Biochemist: This site mixes greasy helical surfaces with arginines and a glutamate, so a binder has to cover hydrocarbon without stranding charges. The target is a MarR family DNA-binding transcriptional regulator from Litchfieldia.

Target sequence: MNSKLNQNFRLNNYTISYEQWQVLSRLYEQDGLTQSQLAIKIERDQGSISRLIDNMLKQELVTRQSNENDRRINHIYLTDLSKNIREDLEKLALKTISQATQNMSKEQLQTCLQMLDQIRDNLE

Starting design, a 90-residue minibinder: SIKKLAKMSDKELLEFLANLATAIYIAPILEGDPGPIKKAKKFVKAFAKEVKKRKSPLVKEAIKIFEKFLDNGGDDEYLKKLLKVAKKAN

Structure prediction before any mutation:
């Protein structure tokens, strides 16, 4: 989907997809989210999130731990690998935005961020 | 709102679409939040009849690009195309 973000990650030796970045971003904010909570936050159905998480497990980007009281609930945690690369990935994400929005002023970016808040609250 | 969009000049509408698309592009990259794309699709559907009445070729082109931008998950290639069309109005 976002080919420029994927390209910037690949050029810096990270094999992290746009969708995997969305998961990592959420976990960087709040580690230990359940697989169901992640599905809601990144707007994916259960089959799609399950495949995404399985791939991230194989890449050692996350771990999965069953809830002690209900084994149907799976908590997703960052690995040391994911924690160690956080700063690099965040810098590459900002670079991607800068490249895609070409020469936008600081004021234009602030306006866009304000519009984003309005979209989240109530875009009529 | 829908009424505000209907009252905008063609230039104002192009700038609005460019800024809105940029905001939608940023959210999943900075915050891992693709939610604005889904809300924007509902917004465009609600306004489609009013916005498509515009006869300007640039406005017609921008709307088509914006719809493709949303349908492709806020892709950077469609954002680039939309920003280029919006600059032509200036």

Structural biologist: Every structure and change in binding we discuss is computed, not measured. Mutations are always in the binder, and each variant is built on and compared with the best design so far, the incumbent.

Biochemist: T22, in binder helix 2, rests on target M104 and C112, while S1 grazes target E124. With S1A and T22W, is binding tightened or loosened?

Structural biologist: Greatly loosened, by the look of the prediction. No reliable bound structure emerges. Tryptophan may be too bulky here, though the mutations aren't separated.

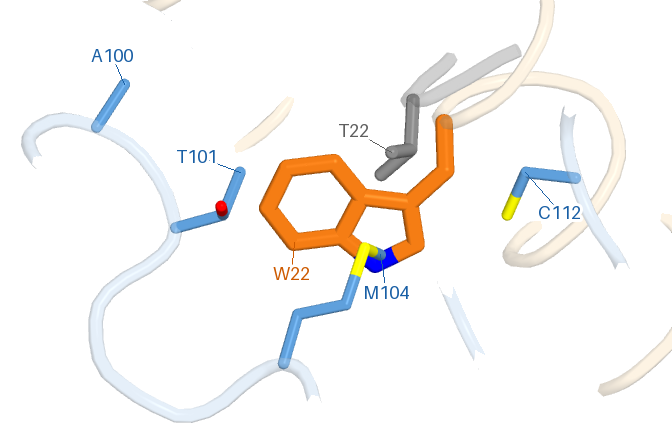
T22W near target M104 and C112, with the old side chain gray, the new one orange and target residues blue. Here and below, any dashes link polar atoms that lie close in one sampled model; a bond that most other predictions lack is treated as absent in the text.

Biochemist: On that helix, N19 touches target C112 and M115, and A23 touches C112 and L116. Does N19D with A23R strengthen, weaken or preserve binding?

Structural biologist: Weakens it severely, by this estimate, with no dependable complex. I suspect arginine, long and charged, fits poorly in alanine's greasy niche.

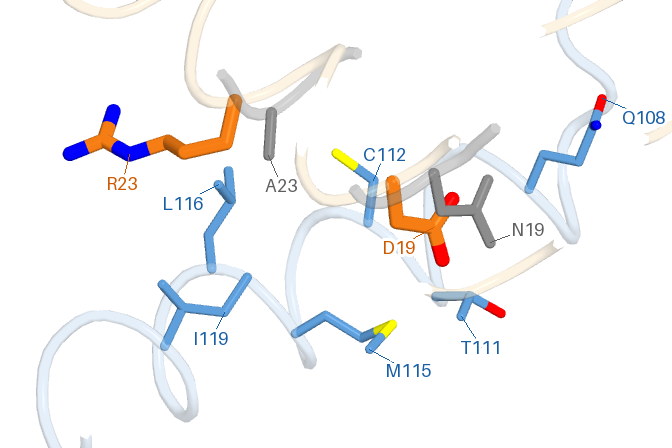
A23R and N19D near target C112, M115 and L116.

Biochemist: I29 lies against target A93 and I97, its backbone hydrogen-bonded to W21. G35 grazes target E43, and G74 has no steady partner. Are I29V, G35E and G74Q neutral together?

Structural biologist: No, they're predicted to be very detrimental. The model can't place the binder confidently, so contacts can't identify the cause.

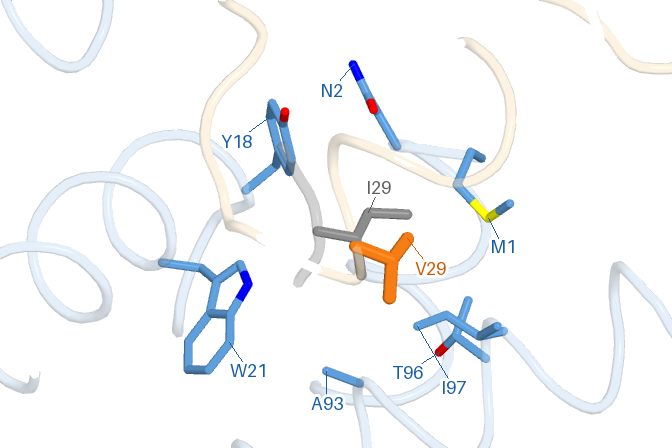
I29V near target W21, A93 and I97.

Biochemist: Take that same I29, plus loop residue D75, which skims target M1, N2 and S3. Does the I29F, D75Q variant outperform the incumbent?

Structural biologist: It underperforms badly in the prediction and finds no convincing position. A rigid ring at 29 might crowd the target's helices.

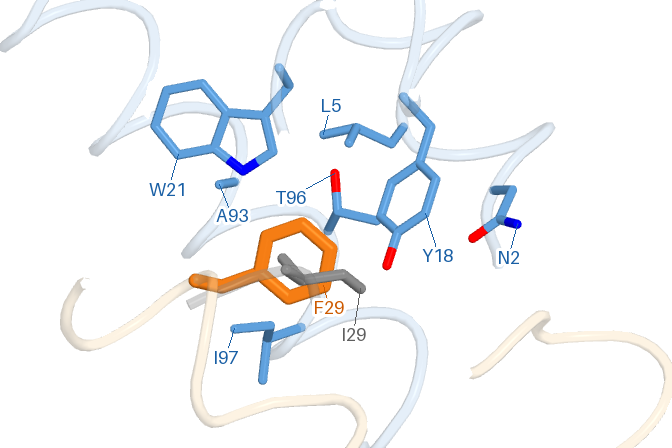
I29F near target W21, A93 and I97.

Biochemist: E31 forms a salt bridge with target R120, F47 has no steady contact, and L83 grazes target A100. Could E31Y, F47L and L83I cost some grip?

Structural biologist: No, the modelled grip stays about as before. Y31 leans on target L116, perhaps offsetting the lost bridge, while binder K39 lets go of I119 and R120.

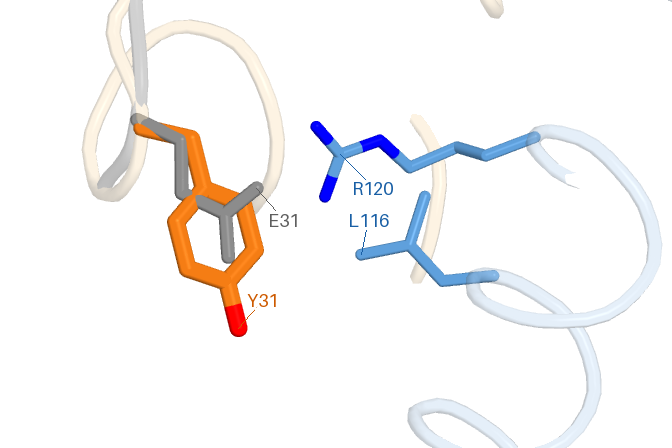
E31Y near target L116 and R120.

Biochemist: I24 only brushes target I119. How does I24N, with E31Q at that R120 bridge, alter the interaction?

Structural biologist: It is sharply diminished in the calculation, with no trustworthy complex. The previous variant managed without the bridge, so a polar residue at 24 may be disturbing the helix's packing.

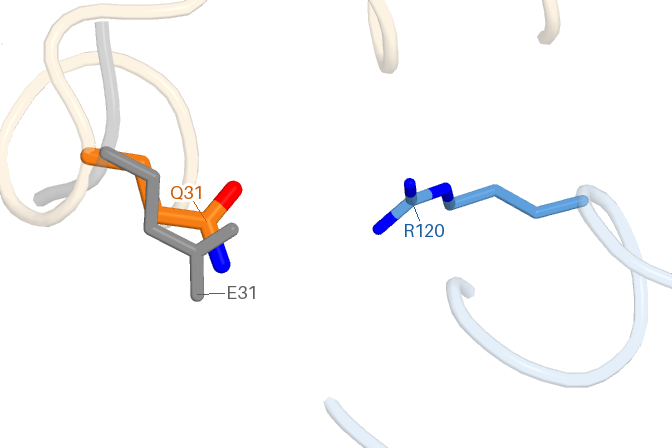
E31Q near target R120.

Biochemist: L30 sits on target I97. With L30G, plus L83I beside target A100, is binding tightened or loosened?

Structural biologist: Loosened, going by the model. G30 hardly reaches I97, and binder D33 loses its bridge to target R26. L83I was tolerated earlier, so I suspect glycine, which removes packing and destabilizes helices.

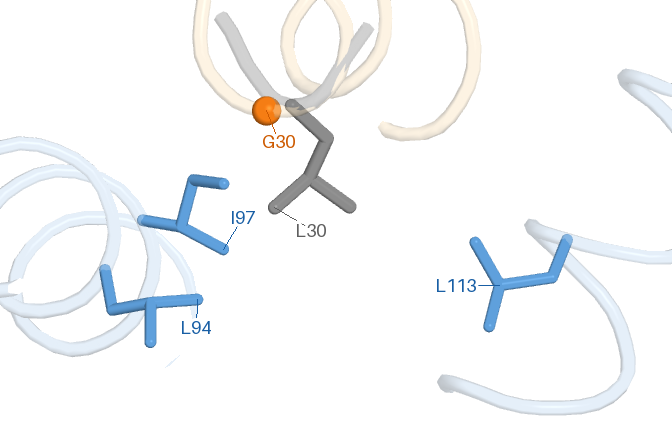
L30G near target L94, I97 and L113.

Biochemist: In helix 2, A18 has no steady partner and P28 rests on target Y18. What's your estimate for A18K with P28L?

Structural biologist: They strengthen binding greatly, by this estimate, and both enter the incumbent. L28 makes a backbone hydrogen bond with Y18, K18 grazes target M104 and Q108, and binder I26 and I29 gain packing. Replacing proline restores a backbone NH and may relax the helix, but neither mutation is tested alone.

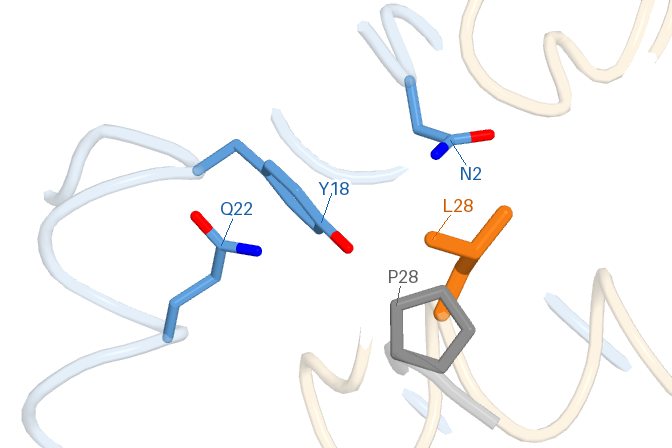
P28L near target N2, Y18 and Q22.

Biochemist: Now L28 bonds to target Y18, while A23 and helix 3's P36 touch target L116. Is combining A23I, L28W and P36W neutral?

Structural biologist: No, it's computed to be highly detrimental, leaving no credible docked structure. Three larger side chains probably overfill the interface.

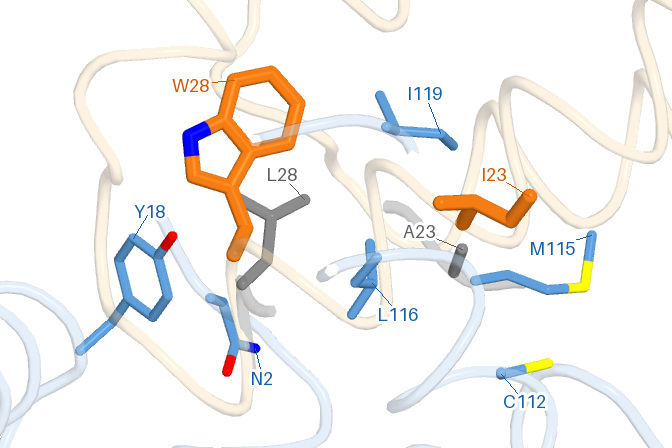
A23I and L28W near target Y18, C112 and L116.

Biochemist: F16 lies on target M115, and D75 skims the target's first three residues. Does F16L with D75E beat the incumbent?

Structural biologist: No, predicted performance is on par. L16 still covers M115, so a ring seems unnecessary. E75 hydrogen-bonds to the target backbone at N2 and S3, without evident benefit.

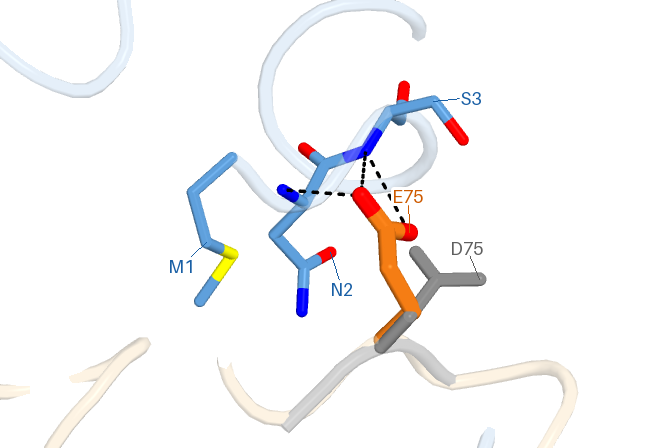
D75E near target M1, N2 and S3.

Biochemist: E15 grazes target Q108, and T22 rests on M104 and C112. Could E15N and T22E cost some grip?

Structural biologist: No, the computed grip holds about steady. N15 loses contact, while E22 keeps both partners and hydrogen-bonds to Q108. Unlike tryptophan, glutamate can presumably pack its slim stem and turn its tip outward.

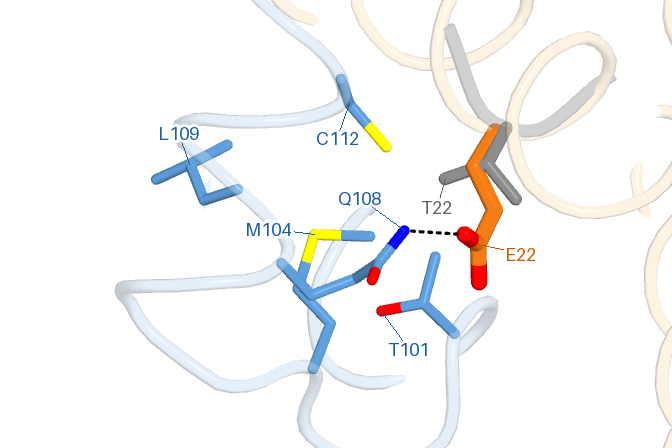
T22E near target M104, Q108 and C112.

Biochemist: L28 has its bond to target Y18, and A40, in helix 3, has no steady contact. How do L28W and A40W alter the interaction?

Structural biologist: It is heavily diminished, as modelled. W40 reaches target L116, I119 and L123, but W28 only grazes Y18 and W21, and binder G32 loses backbone bonds to Q22 and R26. The added bulk may displace the binder.

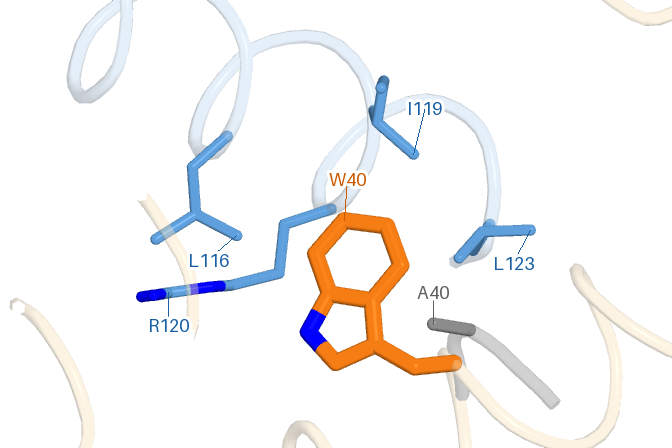
A40W near target L116, I119 and L123.

Biochemist: Loop residue D33 pairs with target R120, G35 grazes E43, and G73's backbone bonds to N2. With D33Y, G35S and G73A, is binding tightened or loosened?

Structural biologist: Much loosened, the prediction suggests. Y33 settles on target R26, K41 and I42 without the salt bridge, S35 still grazes E43, and A73 loses its bond. The missing charge is one plausible cause.

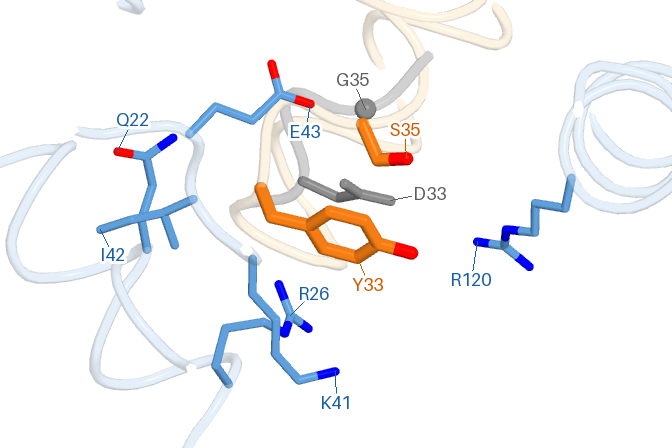
D33Y and G35S near target R26, K41, I42, E43 and R120.

Biochemist: N19 touches target C112 and M115, and D75 skims the target's start. Would N19D with D75K strengthen, weaken or preserve binding?

Structural biologist: Roughly preserve it, by this estimate. D19 keeps both partners, and K75 grazes target M1 and N2. That points to A23R in the earlier N19D variant, although the incumbent has since changed.

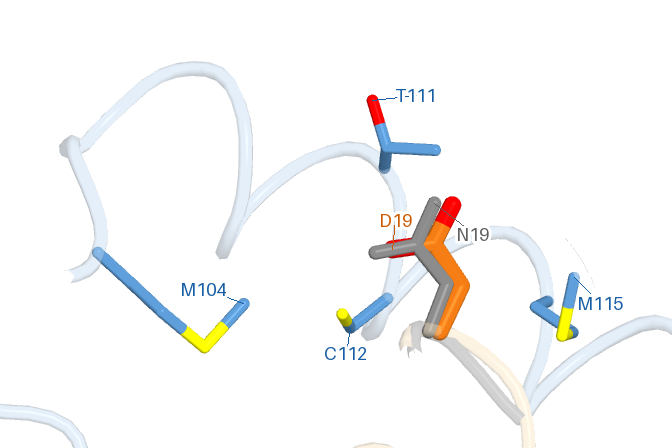
N19D near target C112 and M115.

Biochemist: E31 bridges to target R120 and bonds through its backbone to R26; F47 and K81 lack steady contacts. Are E31Y, F47L and K81E neutral?

Structural biologist: Yes, about neutral in the model. Y31 keeps the backbone bond and lies on L116 and R120, so packing may again stand in for charge.

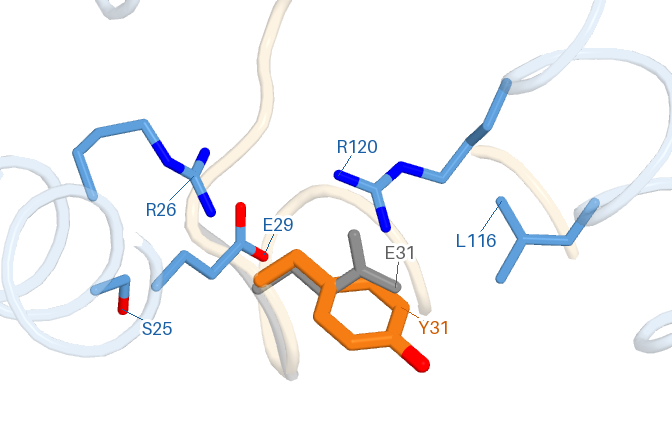
E31Y near target R26, L116 and R120.

Biochemist: L28 bonds to target Y18, E31 to R26 and R120, and G74 grazes N2. Does the L28Y, E31Q, G74Y variant outperform the incumbent?

Structural biologist: No, it is predicted to underperform. Y28 keeps its bond and packs against Y18, and Y74 has no steady partner. Neither Q31 nor binder D33 bridges to R120, and losing both may be the cost.

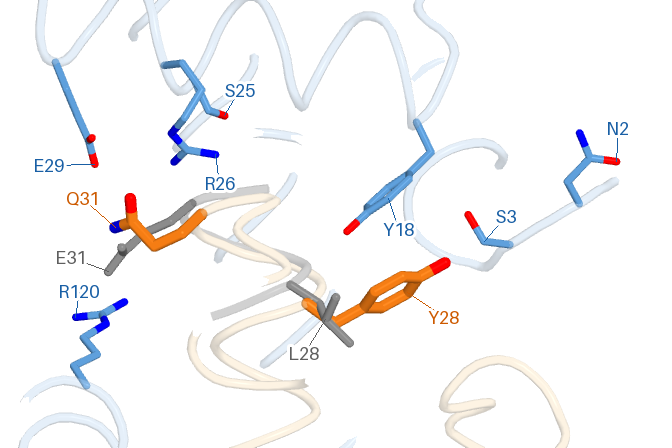
E31Q and L28Y near target Y18, R26 and R120.

Biochemist: N19 touches target C112 and M115. I29 contacts N2, L5, W21, A93, T96 and I97, while loop residue K53 has no steady partner. Could N19L, I29V and K53N cost some grip?

Structural biologist: No, the predicted grip tightens, and all three join the incumbent. L19 adds target Q108 and T111, V29 keeps everything but N2, and binder L30 regains I97. Leucine plausibly suits that largely nonpolar patch, though credit can't be divided. Valine at 29 is evidently acceptable here, so its earlier setback may reflect the accompanying mutations or background.

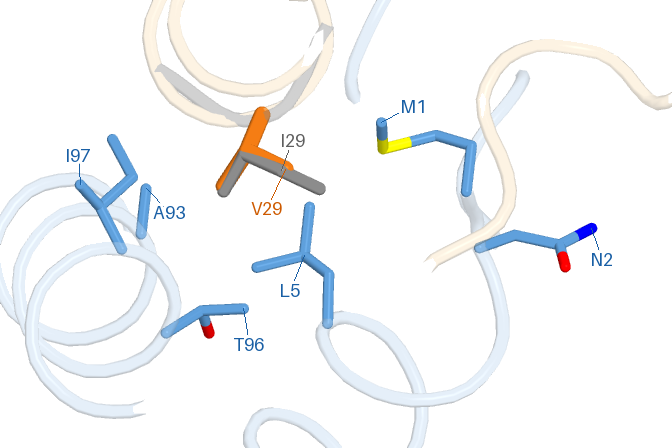
I29V near target L5, A93, T96 and I97.

Biochemist: L30 covers target L94 and I97, D33 pairs with R120, and D75 touches M1 and bonds to S3. How do L30I, D33K and D75E alter the interaction?

Structural biologist: The computed interaction is greatly diminished. I30 keeps its partners and E75 gains backbone bonds, but K33 abandons R120 and sits near the like-charged target R26, despite pairing with E29. Charge reversal is the likeliest explanation.

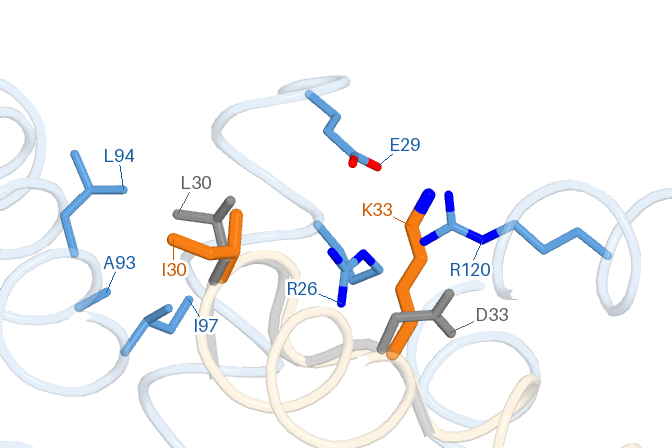
L30I and D33K near target R26, E29, L94, I97 and R120.

Biochemist: Binder K4 has no steady contact, E31 engages target R26 and R120, and G35 grazes E43. With K4E, E31Y and G35K, is binding tightened or loosened?

Structural biologist: Seemingly neither, in the prediction. Y31 keeps the R26 bond and rests on R120, while K35 only brushes target K41 and E43, apparently adding little.

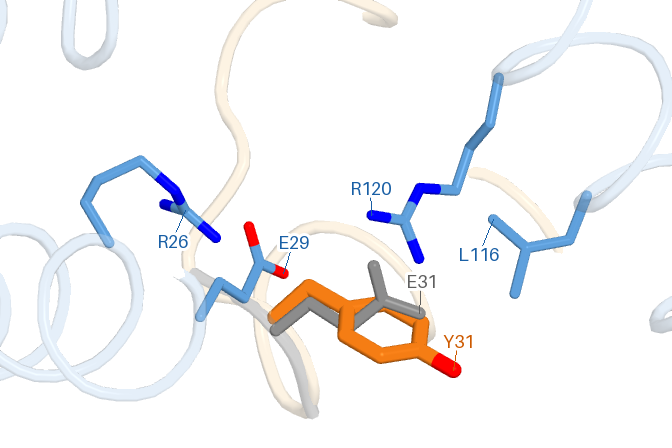
E31Y near target R26 and R120.

Biochemist: Which design comes out best overall?

Structural biologist: The one carrying A18K, N19L, P28L, I29V and K53N. It is predicted to bind far better than the start, with a confidently modelled interface.

Final design: SIKKLAKMSDKELLEFLKLLATAIYIALVLEGDPGPIKKAKKFVKAFAKEVKNRKSPLVKEAIKIFEKFLDNGGDDEYLKKLLKVAKKAN

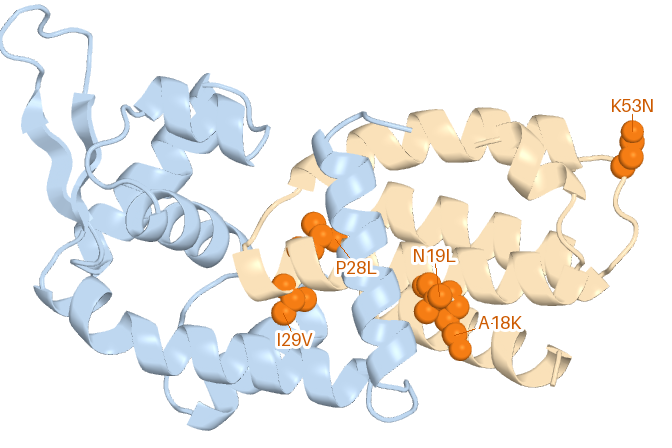
The final complex, with the target pale blue, the binder pale orange and side chains that differ from the start as orange spheres.

Biochemist: So what does this target want from a binder?

Structural biologist: The predictions favor a largely nonpolar face on helix 2. Binder positions 16, 19 and 20 cover target M115 and its neighbors, with leucine at 19 in the best design. Positions 26, 29 and 30 meet target I97 with aliphatic side chains. Alanine suits 23, threonine or glutamate suits 22, and leucine at 28, introduced alongside lysine at 18, is preferred to proline.

At the polar edge, they favor aspartate at 33 facing target R120, glutamate or tyrosine at 31, and G32's backbone bonds to target Q22 and R26. Position 75 accepts either charge.

They disfavor variants with large aromatics at 22, 28, 29, 36 or 40, bigger residues at 23, asparagine at 24, glycine at 30, glutamine at 31, or tyrosine or lysine at 33. Those mutations all came in combinations, so each warning remains an inference.